Client: The target is the PRC barrel domain of ribosome maturation factor RimM from Mycobacterium marinum.

Target sequence: EPDTYYDHQLEGLRVRTTAGQDVGVVAEVLHTGAGELLAVKCDSGEVLVPFVGAIVTSVSLDDRILEIDPPDGL

Starting binder: GHRKISIEGNRKRMIKGIKKMIKKAKRLEKAGPTDPDKNFSKGERALYQRKRYEKIKKSPKPMKLIIKFLKRLLAVVKQ

Predicted complex (target, then binder):
């Protein structure tokens, strides 16, 4: 099924912005009552990324890369 | 045990969940001073980024900031 993933498929993906900036690595998928977030571990701690198309612009399981375009202030 | 999630399915779930949280936060704002830790689950609080949530907790009117942030997040998620 397109754009459908198990947690373990997303864990370990390298996260980059569409501008090419390295963000971190997906450490965990957080399952909340208001939806799913990716916990991305980086040097400065943790960034929580909503797993939605407006923010997650591509997922490549073959390349082990996940790209994001995060809005300012989020 | 791990869940299977889809981007569009998650978008729909987040829209519903964020709207529900906005309604709850507005009710709590009208009720007077409230503690976000007592009224939102650990998972719900994760929507604010953990560093942002700590700043919200220390503010004089945390529900007002929560509502403002959730409305912005809702607008992004709906795109």

Consultant: All structures and binding effects here are predicted by computation, not measured experimentally.

Client: What happens in the first trial, with the binder replacements R3G and A46L?

Consultant: Predicted affinity rises, and this becomes the template, the design that carries forward. In the binder's opening loop, G3 gives up arginine's contact with target H31 and a backbone hydrogen bond to target D7, while binder H2 takes over at H31. In helix 2, the larger L46 settles against target L48, which alanine only grazes. Neither replacement can take the credit alone.

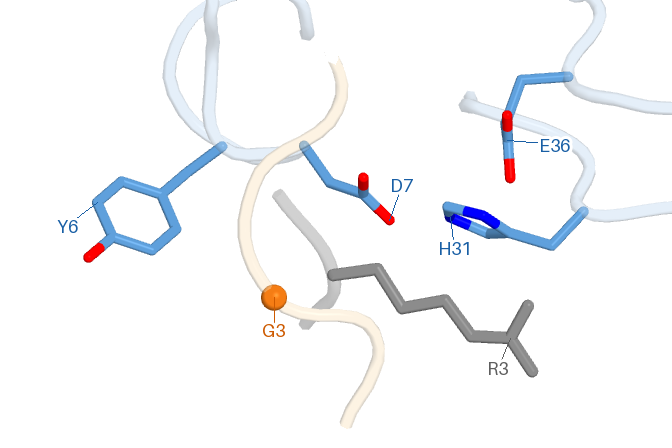
R3G near target Y6, D7, H31 and E36, with the old side chain gray, the new one orange and target residues blue. These views use one predicted model apiece and draw its polar contacts as dashes; only those that persist from model to model count as bonds in the text.

Client: What about Q79W, at the binder's C-terminus?

Consultant: It is predicted to destabilize the complex. Tryptophan rests against target A54, which glutamine hardly reaches. That added contact doesn't explain the loss, though so small a partner may leave much of the ring exposed.

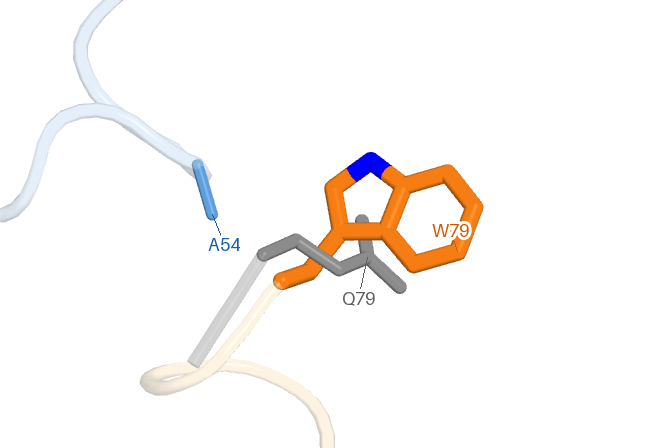
Q79W beside target A54.

Client: How do the loop replacements K4I and Q49L fare?

Consultant: Predicted affinity falls sharply. Binder K4 lies along target T4, Y5 and Y6, whereas isoleucine keeps only Y6. Binder Q49 hydrogen-bonds to the backbone of target L48, which a leucine side chain cannot do, and L49 finds no lasting partner. Binder H2 also leaves target H31. Either replacement could be responsible.

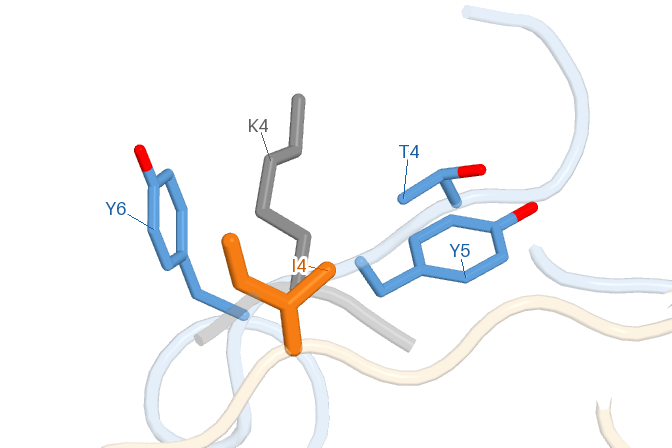
K4I with target T4, Y5 and Y6.

Client: And F69Y, in helix 4?

Consultant: Predicted affinity is about the same, so the template stays. The more polar ring loses phenylalanine's contact with target L74, and binder Q49 and R52 lose their hydrogen bonds to the target backbone. Binder R11 and M14 gain contacts with target V52 and G35, respectively, which may compensate.

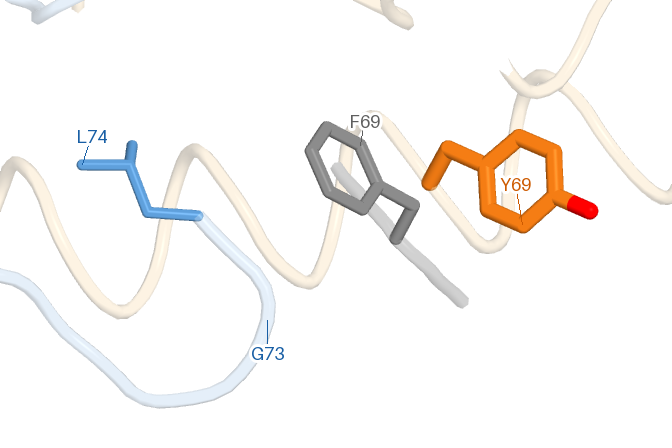
F69Y near target G73 and L74.

Client: What comes of I7W with N10Y, in helix 1?

Consultant: The pair is predicted to destabilize the complex greatly. Binder W7 keeps isoleucine's contacts with target D3, F51 and V52 and also reaches Y5, G53 and V56. However, binder Y10 trades asparagine's hydrogen bonds to the backbone of target E36 and F51 for one to Y5. Binder I5 and S6 also lose contacts, suggesting that the bulky rings disturb a close fit.

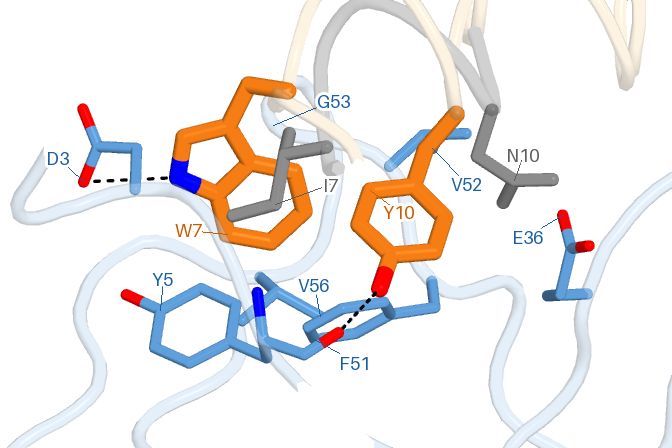
I7W and N10Y among target D3, Y5, E36, F51 and V52.

Client: How about N10H together with G43A?

Consultant: Predicted affinity falls steeply. Binder H10 retains asparagine's backbone partners and adds a hydrogen bond to target E36, while A43 in helix 2 meets target T32. Elsewhere, binder S6, I7 and L46 lose packing against target T4, D3 and L48, respectively. The larger residues may shift how the binder sits, but their effects can't be separated.

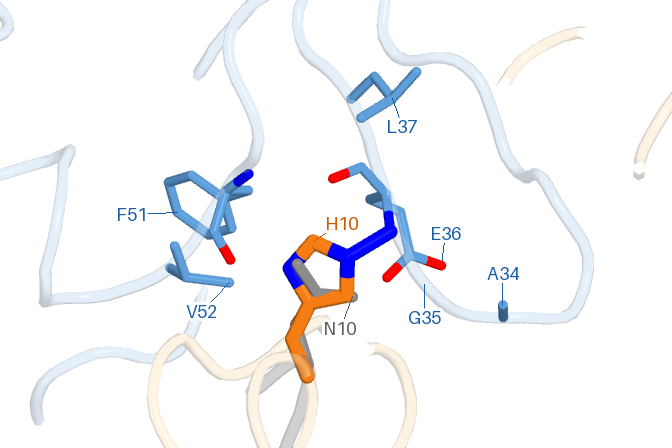
N10H with target G35, E36 and F51 among its neighbors.

Client: What does G43Y do alone?

Consultant: It is predicted to destabilize the complex. Tyrosine leans on target T32, which glycine only brushes, so the contacts offer no clear cause. Both trials that enlarge binder position 43 fare worse, so there may be little room there.

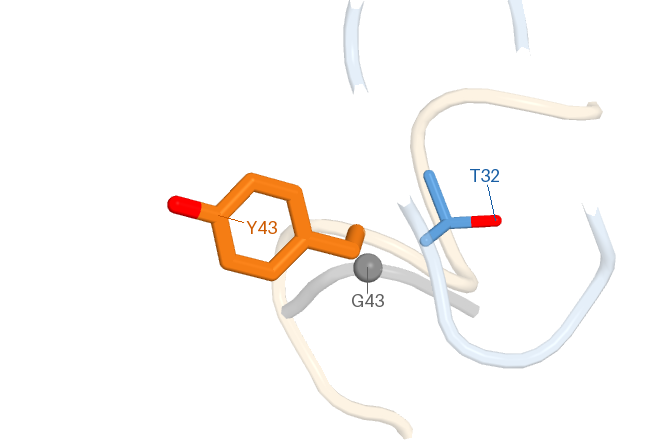
G43Y beside target T32.

Client: And G17F in helix 1, with V76I in helix 4?

Consultant: Predicted affinity falls. Binder F17 reaches target G33 and A34, where glycine makes scant contact. Binder I76 keeps valine's hydrophobic partners, target I55 and P71, but loses L74. Binder S6 and L47 also part from target T4 and L37, so the new ring may not repay what is lost.

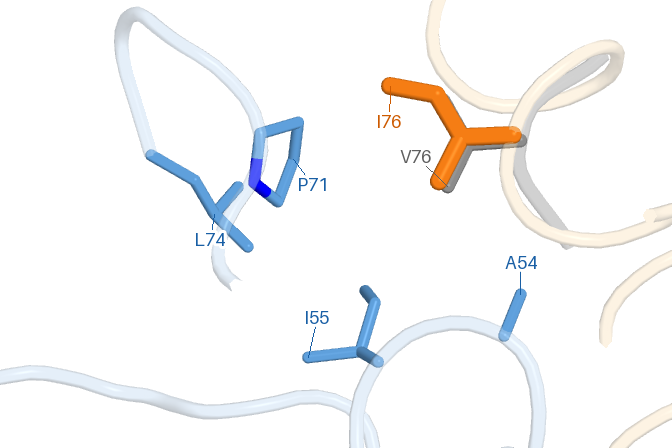
V76I with target A54, I55, P71 and L74.

Client: What if H2P accompanies F69Y?

Consultant: The predicted stability hardly moves, and neither replacement is kept. Binder P2 gives up histidine's contact with target H31 and only skims Y6. Binder Y69 again leaves target L74, and Q49 releases target L48. These contacts seem individually modest or easily offset.

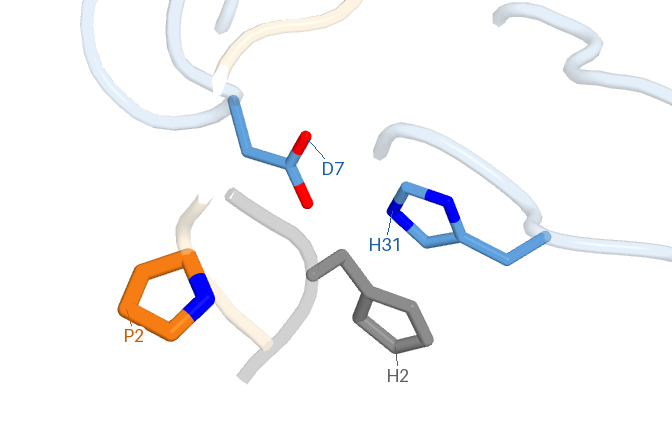
H2P near target D7 and H31.

Client: What is the result of Y48V, in the binder's helix 2?

Consultant: It is predicted to stabilize the complex, and it joins R3G and A46L in the template. Neither tyrosine nor valine has a steady hold on the target. Binder M14 gains contact with target G35, while binder L47 loses target L37. The benefit may be indirect, perhaps through the binder's own packing, but the contacts don't settle it.

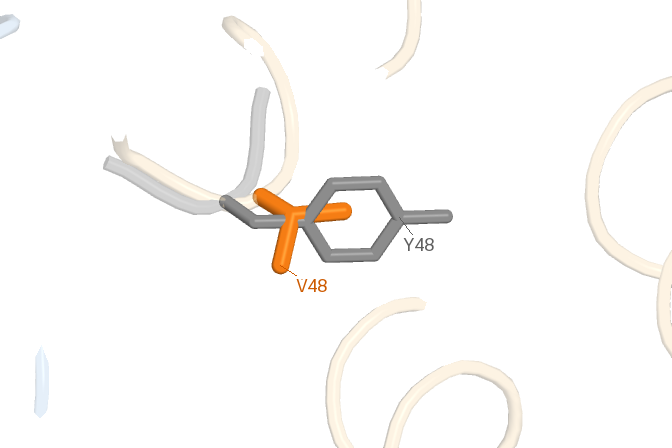
Y48V, with no target residue close enough to draw.

Client: How does the new template respond to S6Y and F69V?

Consultant: Predicted affinity falls a long way. In the template, binder S6 sits against target T4 and binder F69 against target L74. The variant cannot be placed reliably on the target, so its contacts are unknown. Tyrosine might crowd the opening loop, or valine might support helix 4 poorly.

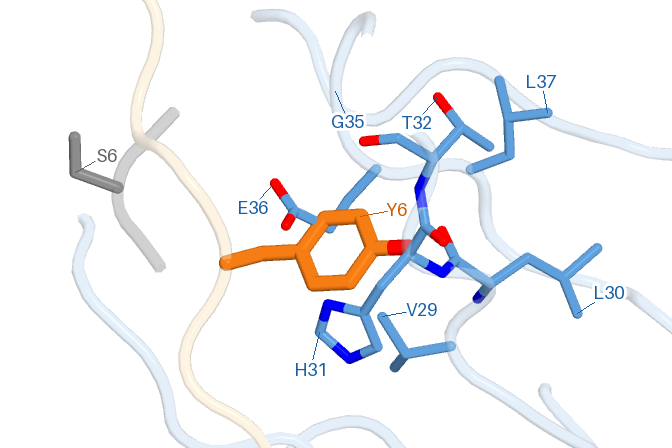
S6Y, with the variant laid onto the earlier design's pose, near target V29 to T32 and G35 to L37.

Client: What about R50M and R52N, in helix 3?

Consultant: Together they are predicted to destabilize the complex. Binder R50 forms a salt bridge with target E46, and binder R52 hydrogen-bonds to the backbone of target G73. Neither uncharged replacement holds a contact. Binder K51 takes over at G73, so the lost salt bridge is a plausible cause, though it isn't isolated.

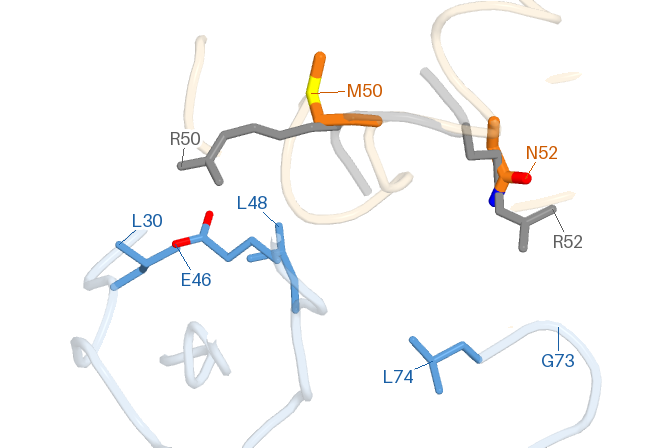
R50M and R52N with target L30, E46, L48, G73 and L74.

Client: Does H2T make a difference?

Consultant: Predicted affinity is essentially unchanged, and the template stands. Threonine loses histidine's contact with target H31 and just grazes target Y6, suggesting that the ring contributes little.

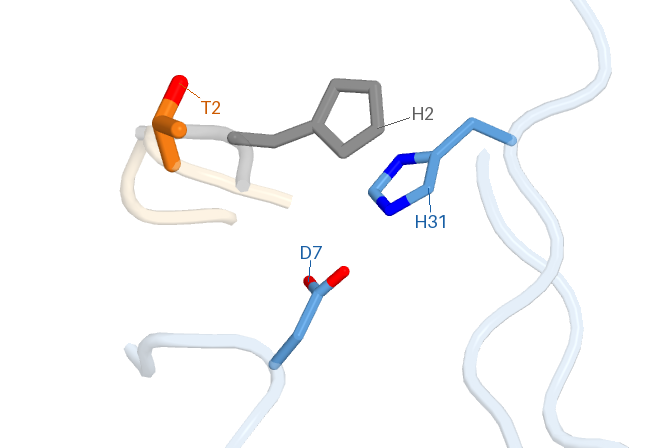
H2T near target D7 and H31.

Client: And H2P combined with G3H?

Consultant: The complex is predicted to be about as stable, so neither is adopted. Binder P2 meets target Y6, while H3 takes over target H31, restores the backbone bond to target D7 and hydrogen-bonds to target E36. Binder K4 and M14 lose target Y5 and G35. The loop apparently has several comparable arrangements.

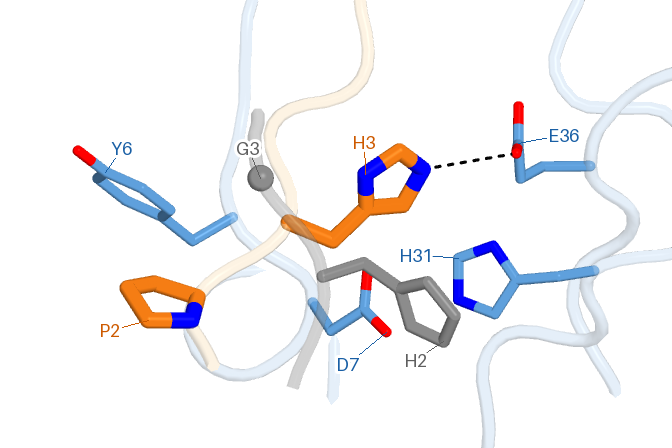
G3H and H2P with target Y6, D7, H31 and E36.

Client: What follows from R52Y alone?

Consultant: There is no appreciable change in predicted affinity. Tyrosine loses arginine's bond to target G73 and only skirts G73 and L74, while binder F69 also leaves L74. The template keeps R52, but this tolerance points toward R50M as the costlier half of the earlier pair.

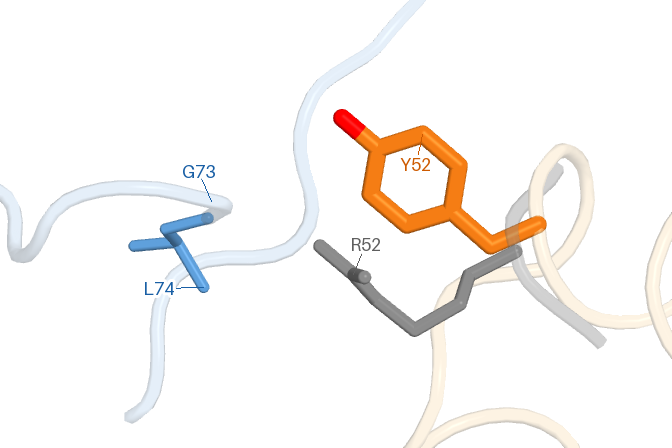
R52Y near target G73 and L74.

Client: How does Q49G turn out?

Consultant: Predicted affinity holds level, and the template is unchanged. Glycine loses glutamine's hydrogen bond to target L48, and binder L46 trades that same partner for target T32. The bond seems dispensable, so the earlier fall with K4I and Q49L may stem from K4I or from leucine itself.

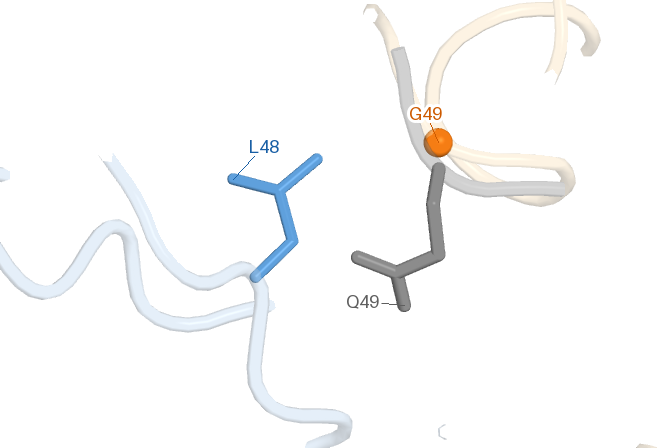
Q49G beside target L48.

Client: What about L46A with V76I?

Consultant: This pair is predicted to be roughly neutral and isn't kept. Binder A46 scarcely reaches target L30 and L48, both of which leucine contacts, while I76 meets target I55 and P71 as valine does. That cautions against crediting A46L alone in the first trial, and hints that G17F is the liability when paired with V76I.

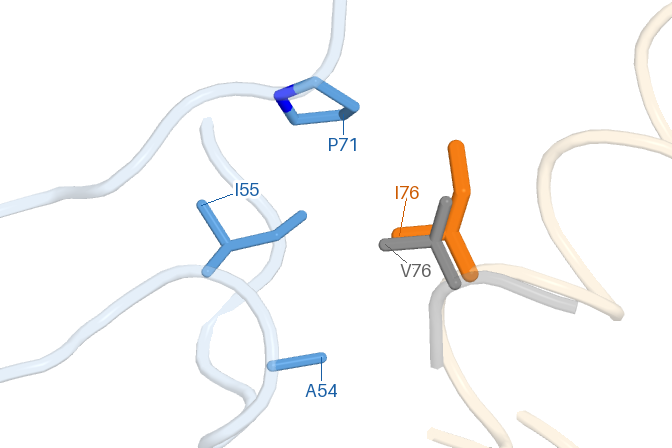
V76I with target A54, I55 and P71.

Client: And L46P?

Consultant: It is predicted to destabilize the complex severely. Proline loses target L30 and keeps only a glancing contact with L48, from which binder Q49 also detaches. A new salt bridge from binder K42 to target E46 doesn't rescue it. Since alanine appears tolerated, the likely problem is that proline, lacking a backbone NH, distorts helix 2.

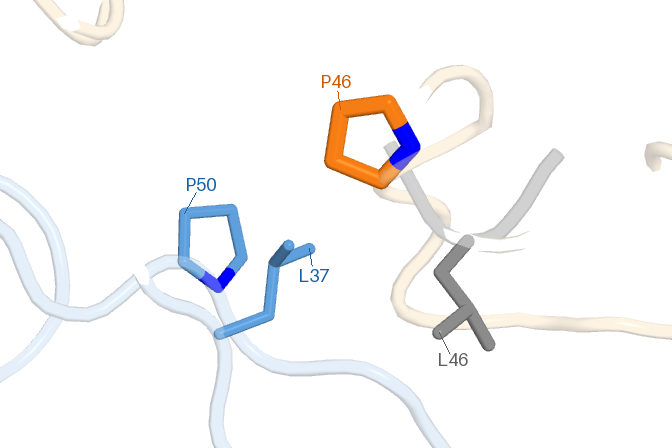
L46P, with the old binder laid onto the new pose, near target L37 and P50.

Client: Which design is best overall?

Consultant: The template carrying R3G, A46L and Y48V, whose predicted affinity is far above that of the starting binder.

Final binder: GHGKISIEGNRKRMIKGIKKMIKKAKRLEKAGPTDPDKNFSKGERLLVQRKRYEKIKKSPKPMKLIIKFLKRLLAVVKQ

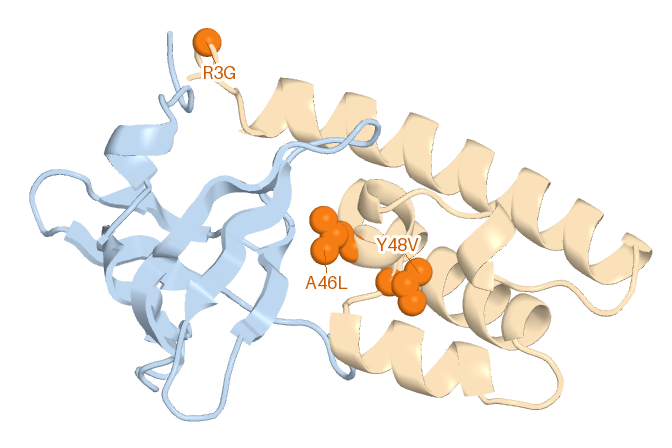
The final complex, with the target pale blue, the binder pale orange and side chains that differ from the start as orange spheres.

Client: So what does this target want from a binder?

Consultant: The predictions favor a close fit to its exposed backbone. Binder I5 and I7 pair backbone to backbone with target Y5 and D3, and their aliphatic side chains cover target F51. The compact, polar binder N10 bonds to the backbone of target E36 and F51. Binder R13 and R50 supply positive charges for target E36 and E46.

Moderate hydrophobic side chains fill out the modelled interface: binder M14 on target P50, L46 on target L30 and L48, V76 on target I55 and P71, and V77 on target V52. Several of these positions are never varied, so their importance is inferred from structure alone. Away from the target, valine is favored over tyrosine at binder position 48, while binder positions 2, 49 and 52 tolerate some change.

The predictions argue against proline at binder position 46 and large rings at 43 or 79. From paired replacements only, they also discourage extra bulk at 6, 7, 10 and 17, and removing K4 or R50. Extra contact alone does not reliably raise predicted affinity.